# Shaping a nanobody against a glutaredoxin-related protein

The target is a glutaredoxin-related protein from Peptostreptococcus, possibly a single domain of it. Its site spans helices and loops that mix acidic and hydrophobic side chains.

Target sequence: MKKLYGSYLCPDCLPAIEFLENNNIDFEFVNITDSISSLKEFLYLRDNEAAFDNIKKENFVGIPCLVDNGKIYFQEEILNNEL

Starting nanobody (VHH): EVQLVESGGGVVQPGGSLRLSCAASGFTYDNYVDHWVRQAPGKGPEWVSSIYSVGGFTLYADSVKGRFTISRDNSKNTLYLQMNSLRPEDTALYYCARTRAGYGYFDRDDVFRYYSSQGTLVTVSS

In silico complex, binder last:
């Protein structure tokens, strides 16, 4: 199951959600602003994956972030269907 | 030097239409969001609409949904706002802004920090 880490408070996440739904791609949405548990799940990923190194340096949150079978995709990759 | 130049404002009657333009130049990043923000006399800035450079996803404030349409012409690097069914409360100075996108730093309440020009005045009056 694909997991999309994001938040409805983050407008960058909305295009990704819409794209996945419109293309009938099944995913679980992990809303990182909905609970401390969901936030911690995302932070474990963000703090342990090199894909976030430059994102952290630029003070970005790192969402939307789609995880599928160990691979990490950000918004542009999702919208360009590079899954 | 980055620039955003608005145009297309004017005086219209309630129920009328206007199309605003915003020409952008000098930006070096390709994944961005273009925004329209407005400021009515004596009020703080209000976010109106946004459009993403990748995928063309659009967002609208509830106050303008169904009446305003944001669009872009990528070949001209130009942002548009088609305003229909205009109301007196739409009277404002309209600004455009561009922010980076894709990694979760965009905050609609902070878009007004990226104004780069004088804006274009829209007056809706009978």
């Amino acid at each position: 199951m694909k997991k999309l880490y994001g938040s409805y408070l983050c407008p960058d996440c909305l295009p990704a959600i819409e794209f996945l739904e419109n293309n009938n791609i099944d995913f679980e949405f992990v809303n990182i602003t909905d609970s401390i548990s969901s936030l911690k799940e995302f932070l474990y990923l963000r703090d342990n994956e090199a894909a976030f190194d430059n994102i952290k340096k630029e003070n970005f949150v790192g969402i939307p972030c789609l995880v599928d079978n160990g691979k990490i995709y950000f918004q542009e990759e999702i919208l360009n269907n590079e899954l | 030097e980055v620039q955003l130049v608005e145009s297309g404002g004017g005086v219209v009657q309630p129920g009328g239409s206007l199309r605003l333009s915003c020409a952008a130049s000098g930006f070096t990043y390709d994944n961005y969001v273009d925004h329209w923000v407005r400021q009515a006399p004596g009020k703080g800035p209000e976010w109106v609409s946004s459009i993403y450079s990748v995928g063309g996803f659009t967002l609208y404030a509830d106050s303008v949904k169904g009446r305003f349409t944001i669009s872009r012409d990528n070949s001209k690097n130009t942002l548009y706002l088609q305003m229909n069914s205009l109301r007196p409360e739409d009277t404002a100075l309209y600004y455009c802004a561009r922010t980076r996108a894709g990694y979760g730093y965009f905050d609609r309440d902070d878009v007004f920090r990226y104004y780069s020009s004088q804006g274009t005045l829209v007056t809706v009056s009978s």

Numbering runs sequentially along each chain and follows no antibody scheme. The target's helices supply residues such as P11, D12, P15, I55 and E76, while its loops supply F60 to P64 and F74.

All structures and binding outcomes here are computed predictions, and none is measured. Each design applies substitutions to the baseline, the best nanobody so far, and is compared with it.

## Design 1: Y105G

Problem: What happens when Y105G removes an aromatic side chain from the binder's CDR3 loop?

Solution: Y105G outperforms the start in silico and becomes the baseline. Tyrosine rests on target F60, whereas glycine only grazes target D12 and F60. Binder Y103, however, gains a backbone hydrogen bond with target I63, suggesting that glycine lets the loop settle more closely.

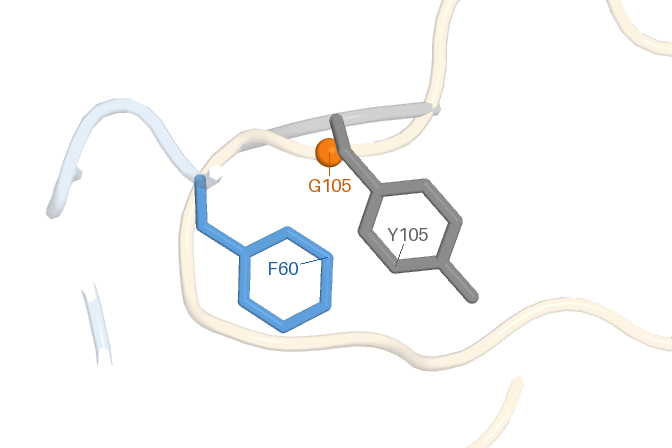
Y105G beside target F60, with the old side chain in gray, the new residue in orange and the target in blue. Throughout, dashed lines are the polar contacts of just the one model drawn; the discussion ignores those that don't recur across predictions.

## Design 2: Y103Q

Problem: Can glutamine replace a nearby CDR3 tyrosine?

Solution: The calculation disfavors Y103Q. Binder Y103 lies against target I55, F60 and F74, while its backbone hydrogen-bonds to target D12, V61, G62 and I63. The variant has no reliable pose, but a polar amide plausibly suits this hydrophobic patch less well.

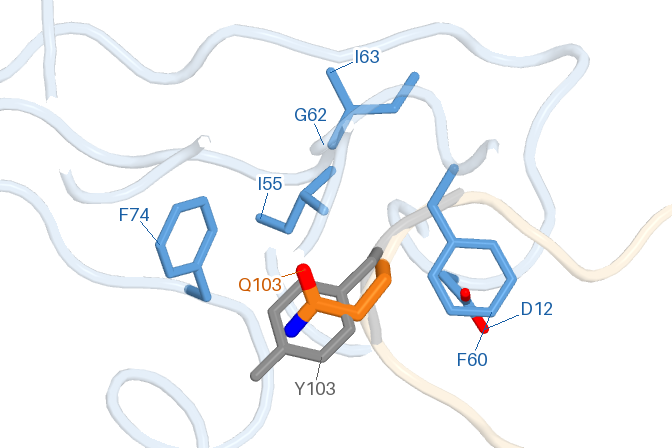
Y103Q with target D12, I55, F60, G62, I63 and F74.

## Design 3: Y103S

Problem: What about serine, which offers a hydroxyl without the ring?

Solution: Y103S underperforms in silico. It cannot be placed with confidence, so its contacts are unknown. Serine is probably too short to cover target I55, F60 and F74.

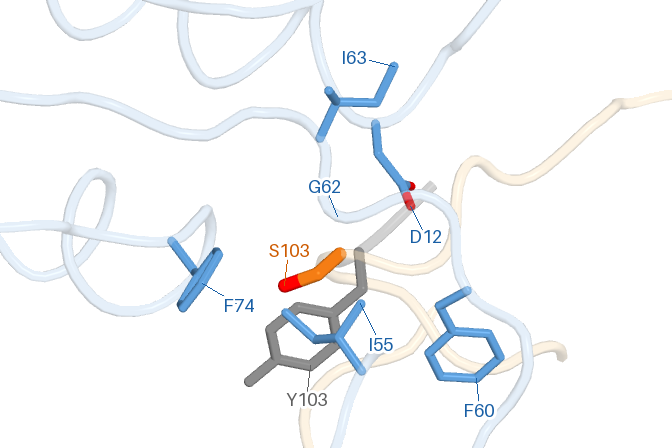
Y103S among target residues including I55, F60 and F74.

## Design 4: Y103W/G104L

Problem: How does CDR3 respond when neighboring residues both grow?

Solution: Y103W/G104L is strongly disfavored by the calculation, and no dependable pose emerges. The backbone of binder G104 hydrogen-bonds to target D12 and I63 in the baseline. Leucine may obstruct that close approach, though its effect cannot be separated from tryptophan's.

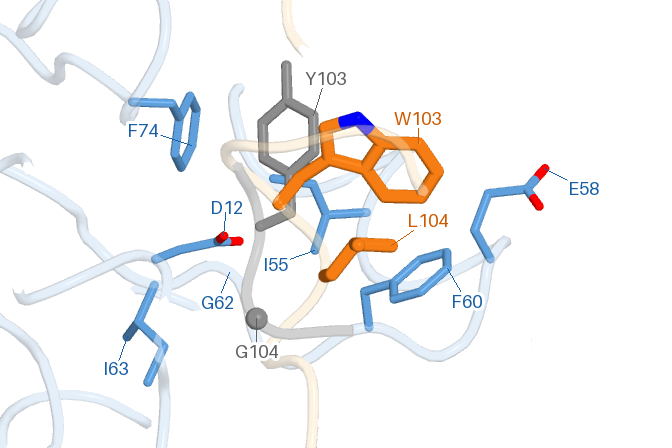
Y103W/G104L with target D12, I55, E58, F60, G62, I63 and F74.

## Design 5: Y103V

Problem: Does a compact hydrophobic residue suit binder position 103?

Solution: Y103V underperforms the baseline in silico. Valine keeps contact with target F60 and backbone bonds to target D12, V61 and G62, but loses target I55, F74 and the bond to I63. The position appears to need reach as well as hydrophobicity.

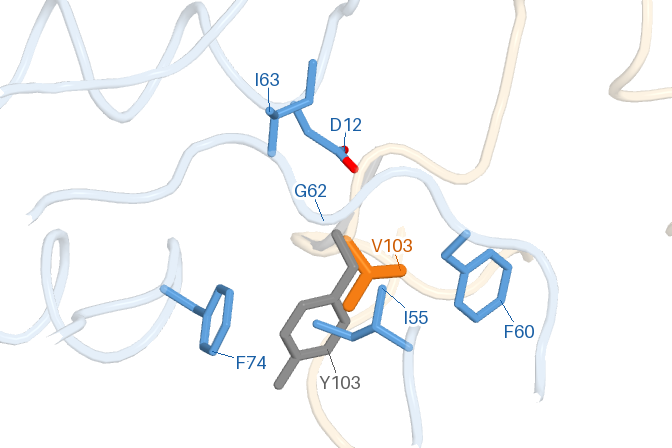
Y103V with target D12, I55, F60, G62, I63 and F74.

## Design 6: Y52H

Problem: In the binder's CDR2, what follows from exchanging tyrosine for histidine?

Solution: The calculation disfavors Y52H. Tyrosine hydrogen-bonds to the target's D12 side chain and P11 and D12 backbone, and leans on D12 and P15. Histidine touches target P11 and P15 without those bonds, perhaps because it is shorter. New hydrogen bonds from binder N31 to target Q75 and binder G104 to target V61 apparently do not compensate.

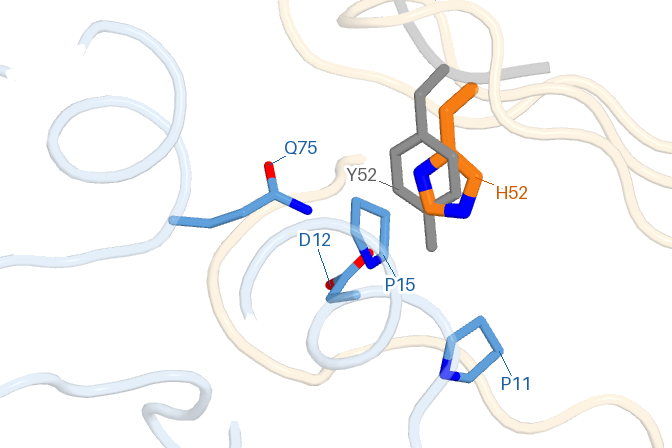
Y52H with target P11, D12, P15 and Q75.

## Design 7: R108L

Problem: Further along CDR3, how does leucine compare with a charged arginine?

Solution: R108L is favored by the calculation and joins Y105G in the baseline. Arginine lies against target P11, while leucine finds no consistent partner here. Binder G104 gains a backbone bond with target V61, so the benefit may come indirectly, through loop shape.

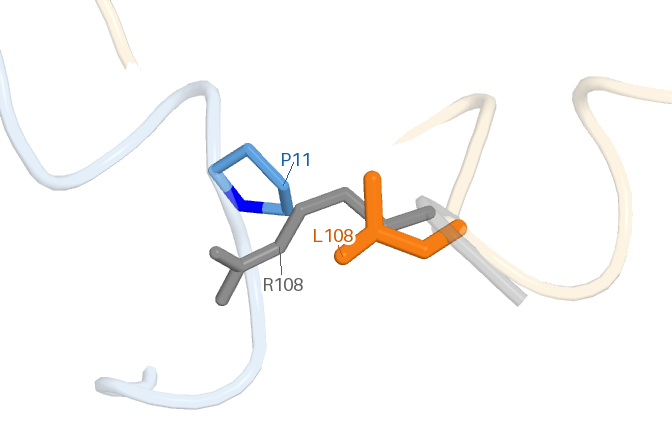
R108L beside target P11.

## Design 8: A101H/G104W

Problem: What if two small CDR3 residues acquire rings?

Solution: A101H/G104W underperforms by a wide margin in silico, with no trustworthy pose. Binder A101 only brushes target D12, but the G104 backbone bonds to target D12, V61 and I63. Crowding at 104 would fit both this result and design 4, although neither isolates it.

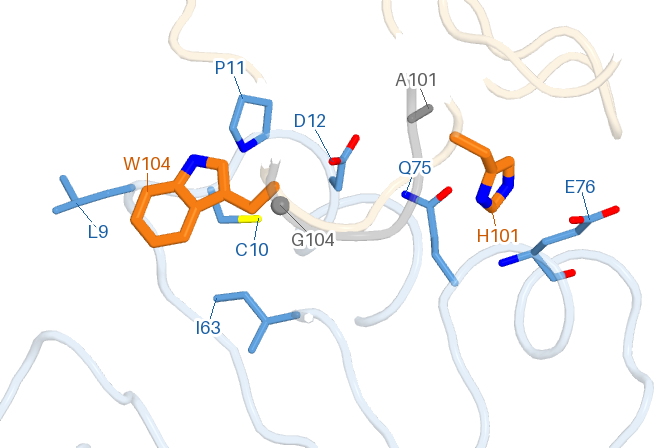
A101H/G104W with target L9, C10, P11, D12, I63, Q75 and E76.

## Design 9: Y103V

Problem: How does valine at binder position 103 fare with R108L in place?

Solution: Y103V is now strongly disfavored by the calculation. It again gives up target I55 and F74 and the backbone bond to target I63, reinforcing the inference that a large ring helps seat the loop.

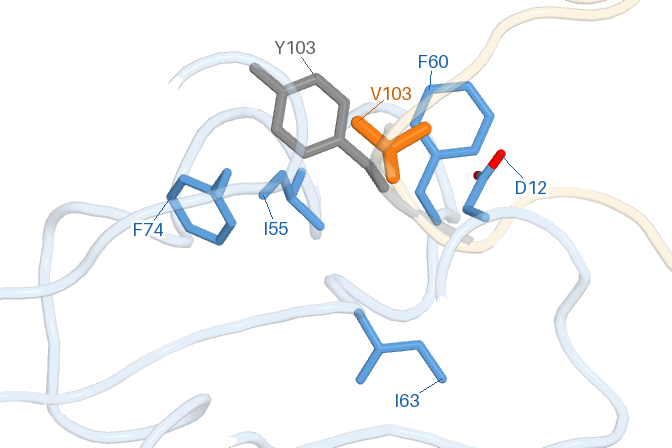
Y103V with target D12, I55, F60, I63 and F74.

## Design 10: L59R/Y103W

Problem: What comes of pairing an arginine at the edge of CDR2 with a larger ring at 103?

Solution: In silico, L59R/Y103W greatly underperforms. Tryptophan retains all of tyrosine's contacts, and arginine settles against target L14, which leucine only skims. The contacts do not explain the loss, and either substitution could be responsible.

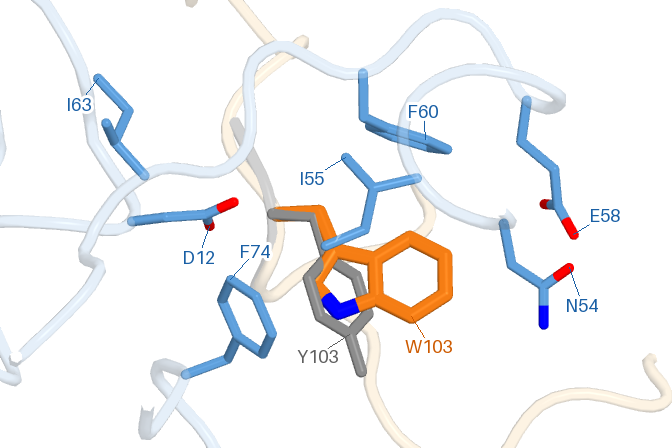
Y103W with target D12, N54, I55, E58, F60, I63 and F74.

## Design 11: F57I

Problem: Can a branched aliphatic side chain replace the phenylalanine in CDR2?

Solution: The calculation strongly disfavors F57I. Phenylalanine spans target L14, P15 and E18, whereas isoleucine reaches only P15. Binder L59 picks up target L14, but binder V54 loses target L79. A broad, flat ring seems to cover this helical surface better.

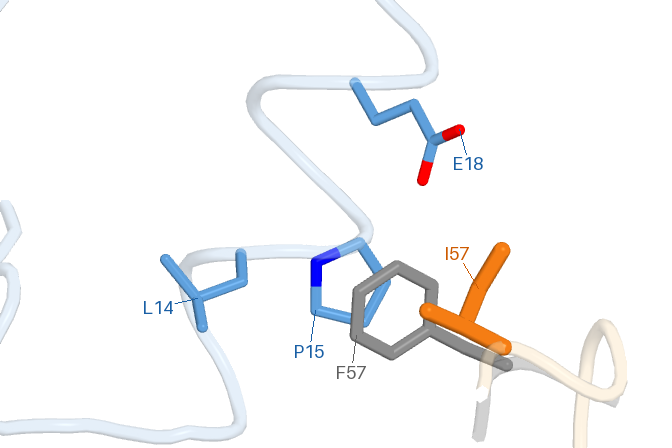
F57I with target L14, P15 and E18.

## Design 12: Y52H

Problem: How does histidine at binder position 52 behave alongside R108L?

Solution: Y52H again underperforms in silico. This time histidine hydrogen-bonds to the backbone of target P11, and binder L59 gains contact with target L14. The bonds to target D12 are missing in both histidine designs, making their loss a likely cause.

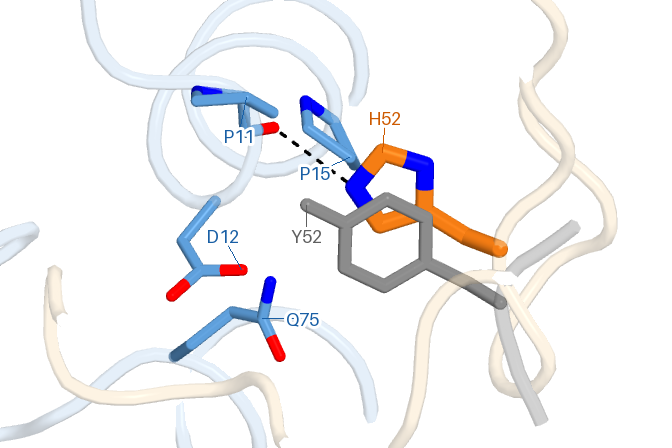
Y52H near target P11, D12, P15 and Q75.

## Design 13: A101Y/F106I

Problem: Suppose CDR3 gains a ring at 101 and gives one up at 106. What follows?

Solution: A101Y/F106I is heavily disfavored by the calculation, and its placement is uncertain. In the baseline, binder A101 lies at the fringe of target D12 and binder F106 rests on target P11. Added bulk, lost packing or both could be responsible.

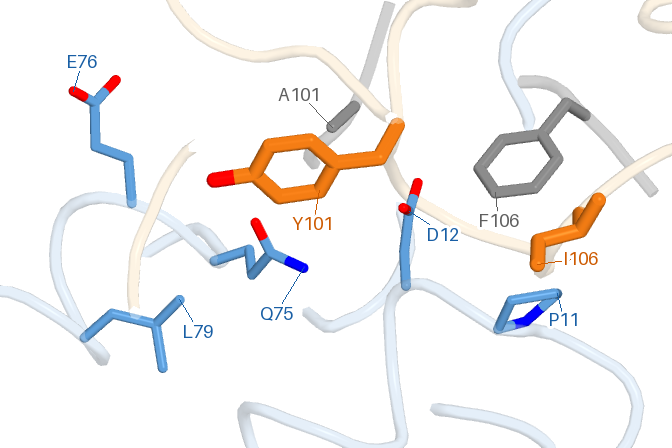
A101Y/F106I laid onto the baseline pose, with target P11, D12, Q75, E76 and L79.

## Design 14: N31H

Problem: In the binder's CDR1, what does histidine do in place of asparagine?

Solution: N31H performs about level with the baseline in silico and is not kept. Asparagine scarcely meets target Q75 and E76, while histidine lies against both and hydrogen-bonds to Q75. Extra contact need not improve predicted binding, perhaps because burying polar groups costs them their bonds to water.

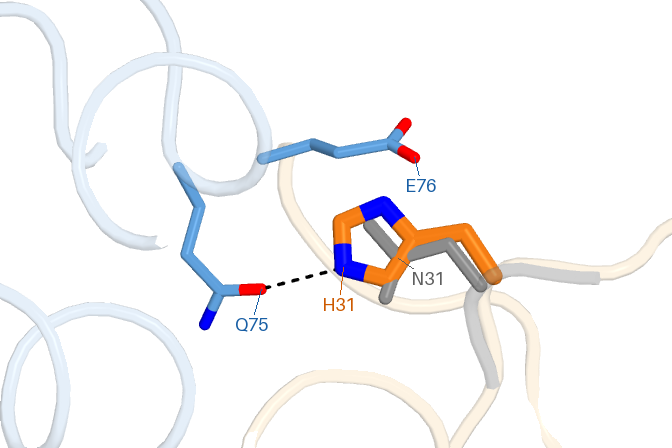
N31H with target Q75 and E76.

## Design 15: F57L/Y103S

Problem: What happens when aromatic residues in CDR2 and CDR3 shrink together?

Solution: F57L/Y103S underperforms severely in silico and yields no credible pose. It removes the rings covering target L14, P15 and E18 and target I55, F60 and F74. Y103S alone is disfavored on an earlier baseline, but leucine's share is unknown.

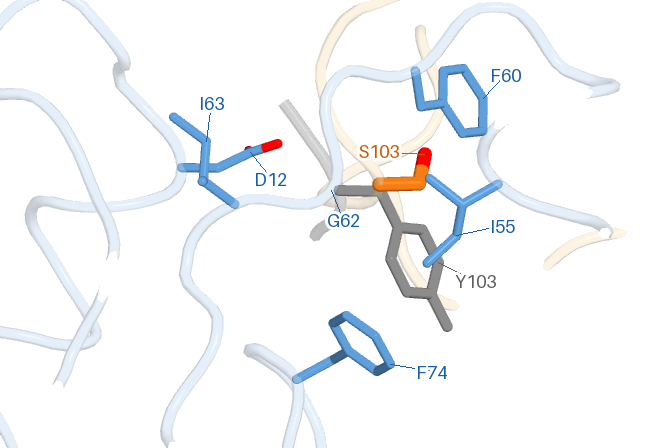
Y103S laid onto the baseline pose, with target D12, I55, F60, G62, I63 and F74.

## Design 16: F57E/G105M

Problem: How does an acid in CDR2 combine with a methionine in CDR3?

Solution: The calculation strongly disfavors F57E/G105M. Glutamate touches target P11 instead of L14, P15 and E18, possibly repelled by E18. Methionine meets target F60, and binder F106 shifts from target P11 to V61. Binder N31 and Y52 gain contacts with target Q75 and P11, respectively. The interface rearranges, and neither substitution can be blamed alone.

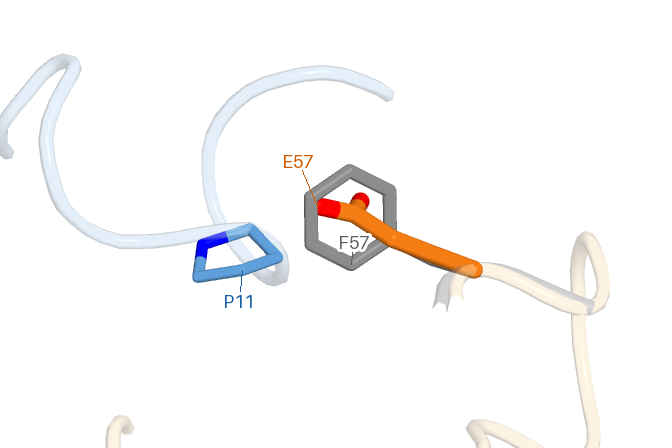
F57E beside target P11, with the old binder laid onto the new pose.

## Design 17: Y52S

Problem: Can serine supply the hydroxyl at binder position 52?

Solution: Y52S greatly underperforms in silico, leaving no reliable pose to inspect. Serine presumably cannot reach tyrosine's hydrogen-bond partners, target P11 and D12, and it lacks the ring that both tyrosine and histidine set against target P15.

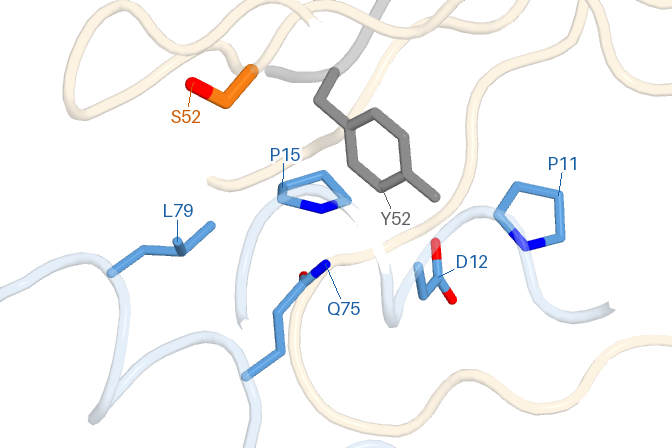
Y52S with target P11, D12, P15, Q75 and L79.

## Design 18: G102R

Problem: What does a positive charge at CDR3 position 102 do at this acidic site?

Solution: G102R is sharply disfavored by the calculation. Glycine's backbone hydrogen-bonds to target D12, and the variant cannot be positioned confidently. Arginine may crowd the loop or distort its turn, outweighing any charge attraction.

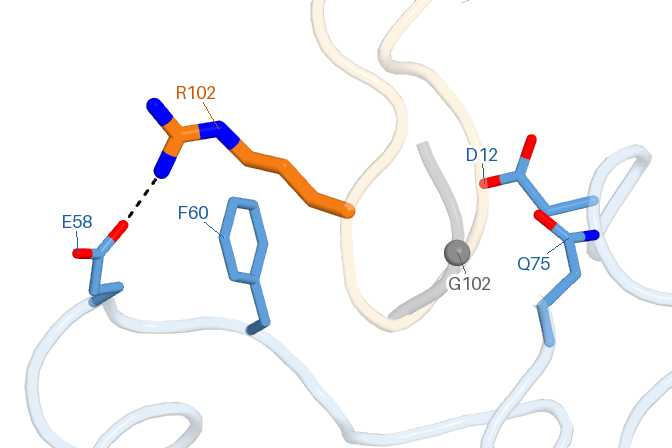
G102R with target D12, E58, F60 and Q75.

## Design 19: D30S/R100K

Problem: What results from removing an acid in CDR1 while exchanging basic residues in CDR3?

Solution: D30S/R100K outperforms in silico and becomes the baseline. Binder D30 sits near the like-charged target E76, whereas serine has no lasting target contact. Lysine preserves arginine's salt bridge to target E58 and its contact with target F60, and binder N31 gains a hydrogen bond to target Q75. Relief of repulsion is plausible, but neither substitution is tested alone.

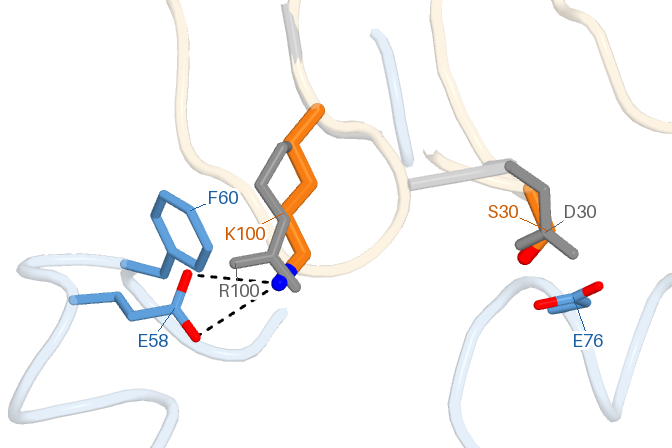
D30S/R100K with target E58, F60 and E76.

## The nanobody with D30S/R100K/Y105G/R108L

The best design overall carries D30S/R100K/Y105G/R108L and far outperforms the start in silico. Its interface is predicted with moderate confidence, and in this model binder L59 rests on target L14 and binder L108 on target P11.

Final sequence: EVQLVESGGGVVQPGGSLRLSCAASGFTYSNYVDHWVRQAPGKGPEWVSSIYSVGGFTLYADSVKGRFTISRDNSKNTLYLQMNSLRPEDTALYYCARTKAGYGGFDLDDVFRYYSSQGTLVTVSS

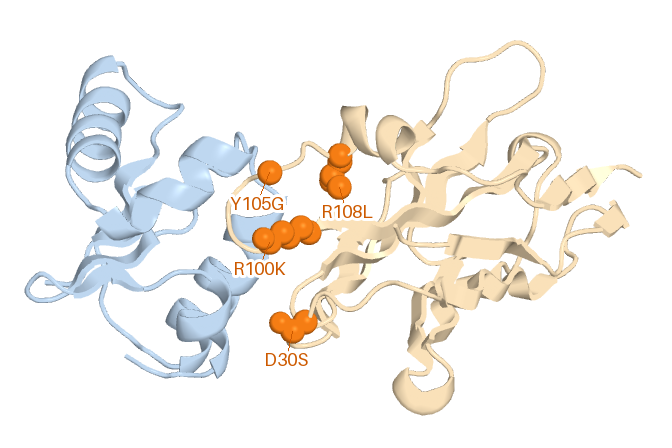
The final complex, with the target pale blue, the binder pale orange and side chains that differ from the start as orange spheres.

## What this target wants from a binder

The predictions favor a CDR3 whose backbone at 102 to 104 hydrogen-bonds to target D12 and the target's V61 to I63 stretch. They favor tyrosine at 103, covering target I55, F60 and F74, with glycines at 102 and 105 and probably at 104. In CDR2 they prefer Y52 for hydrogen bonds to target P11 and D12, and F57 for a ring across target L14, P15 and E18.

At the margins, the favored design keeps a positive charge at binder position 100 facing target E58, a neutral residue at 30 and leucine at 108. The predictions argue against smaller side chains at binder positions 52, 57 and 103, against bulk in place of the CDR3 glycines, and against assuming that added contacts make a better design.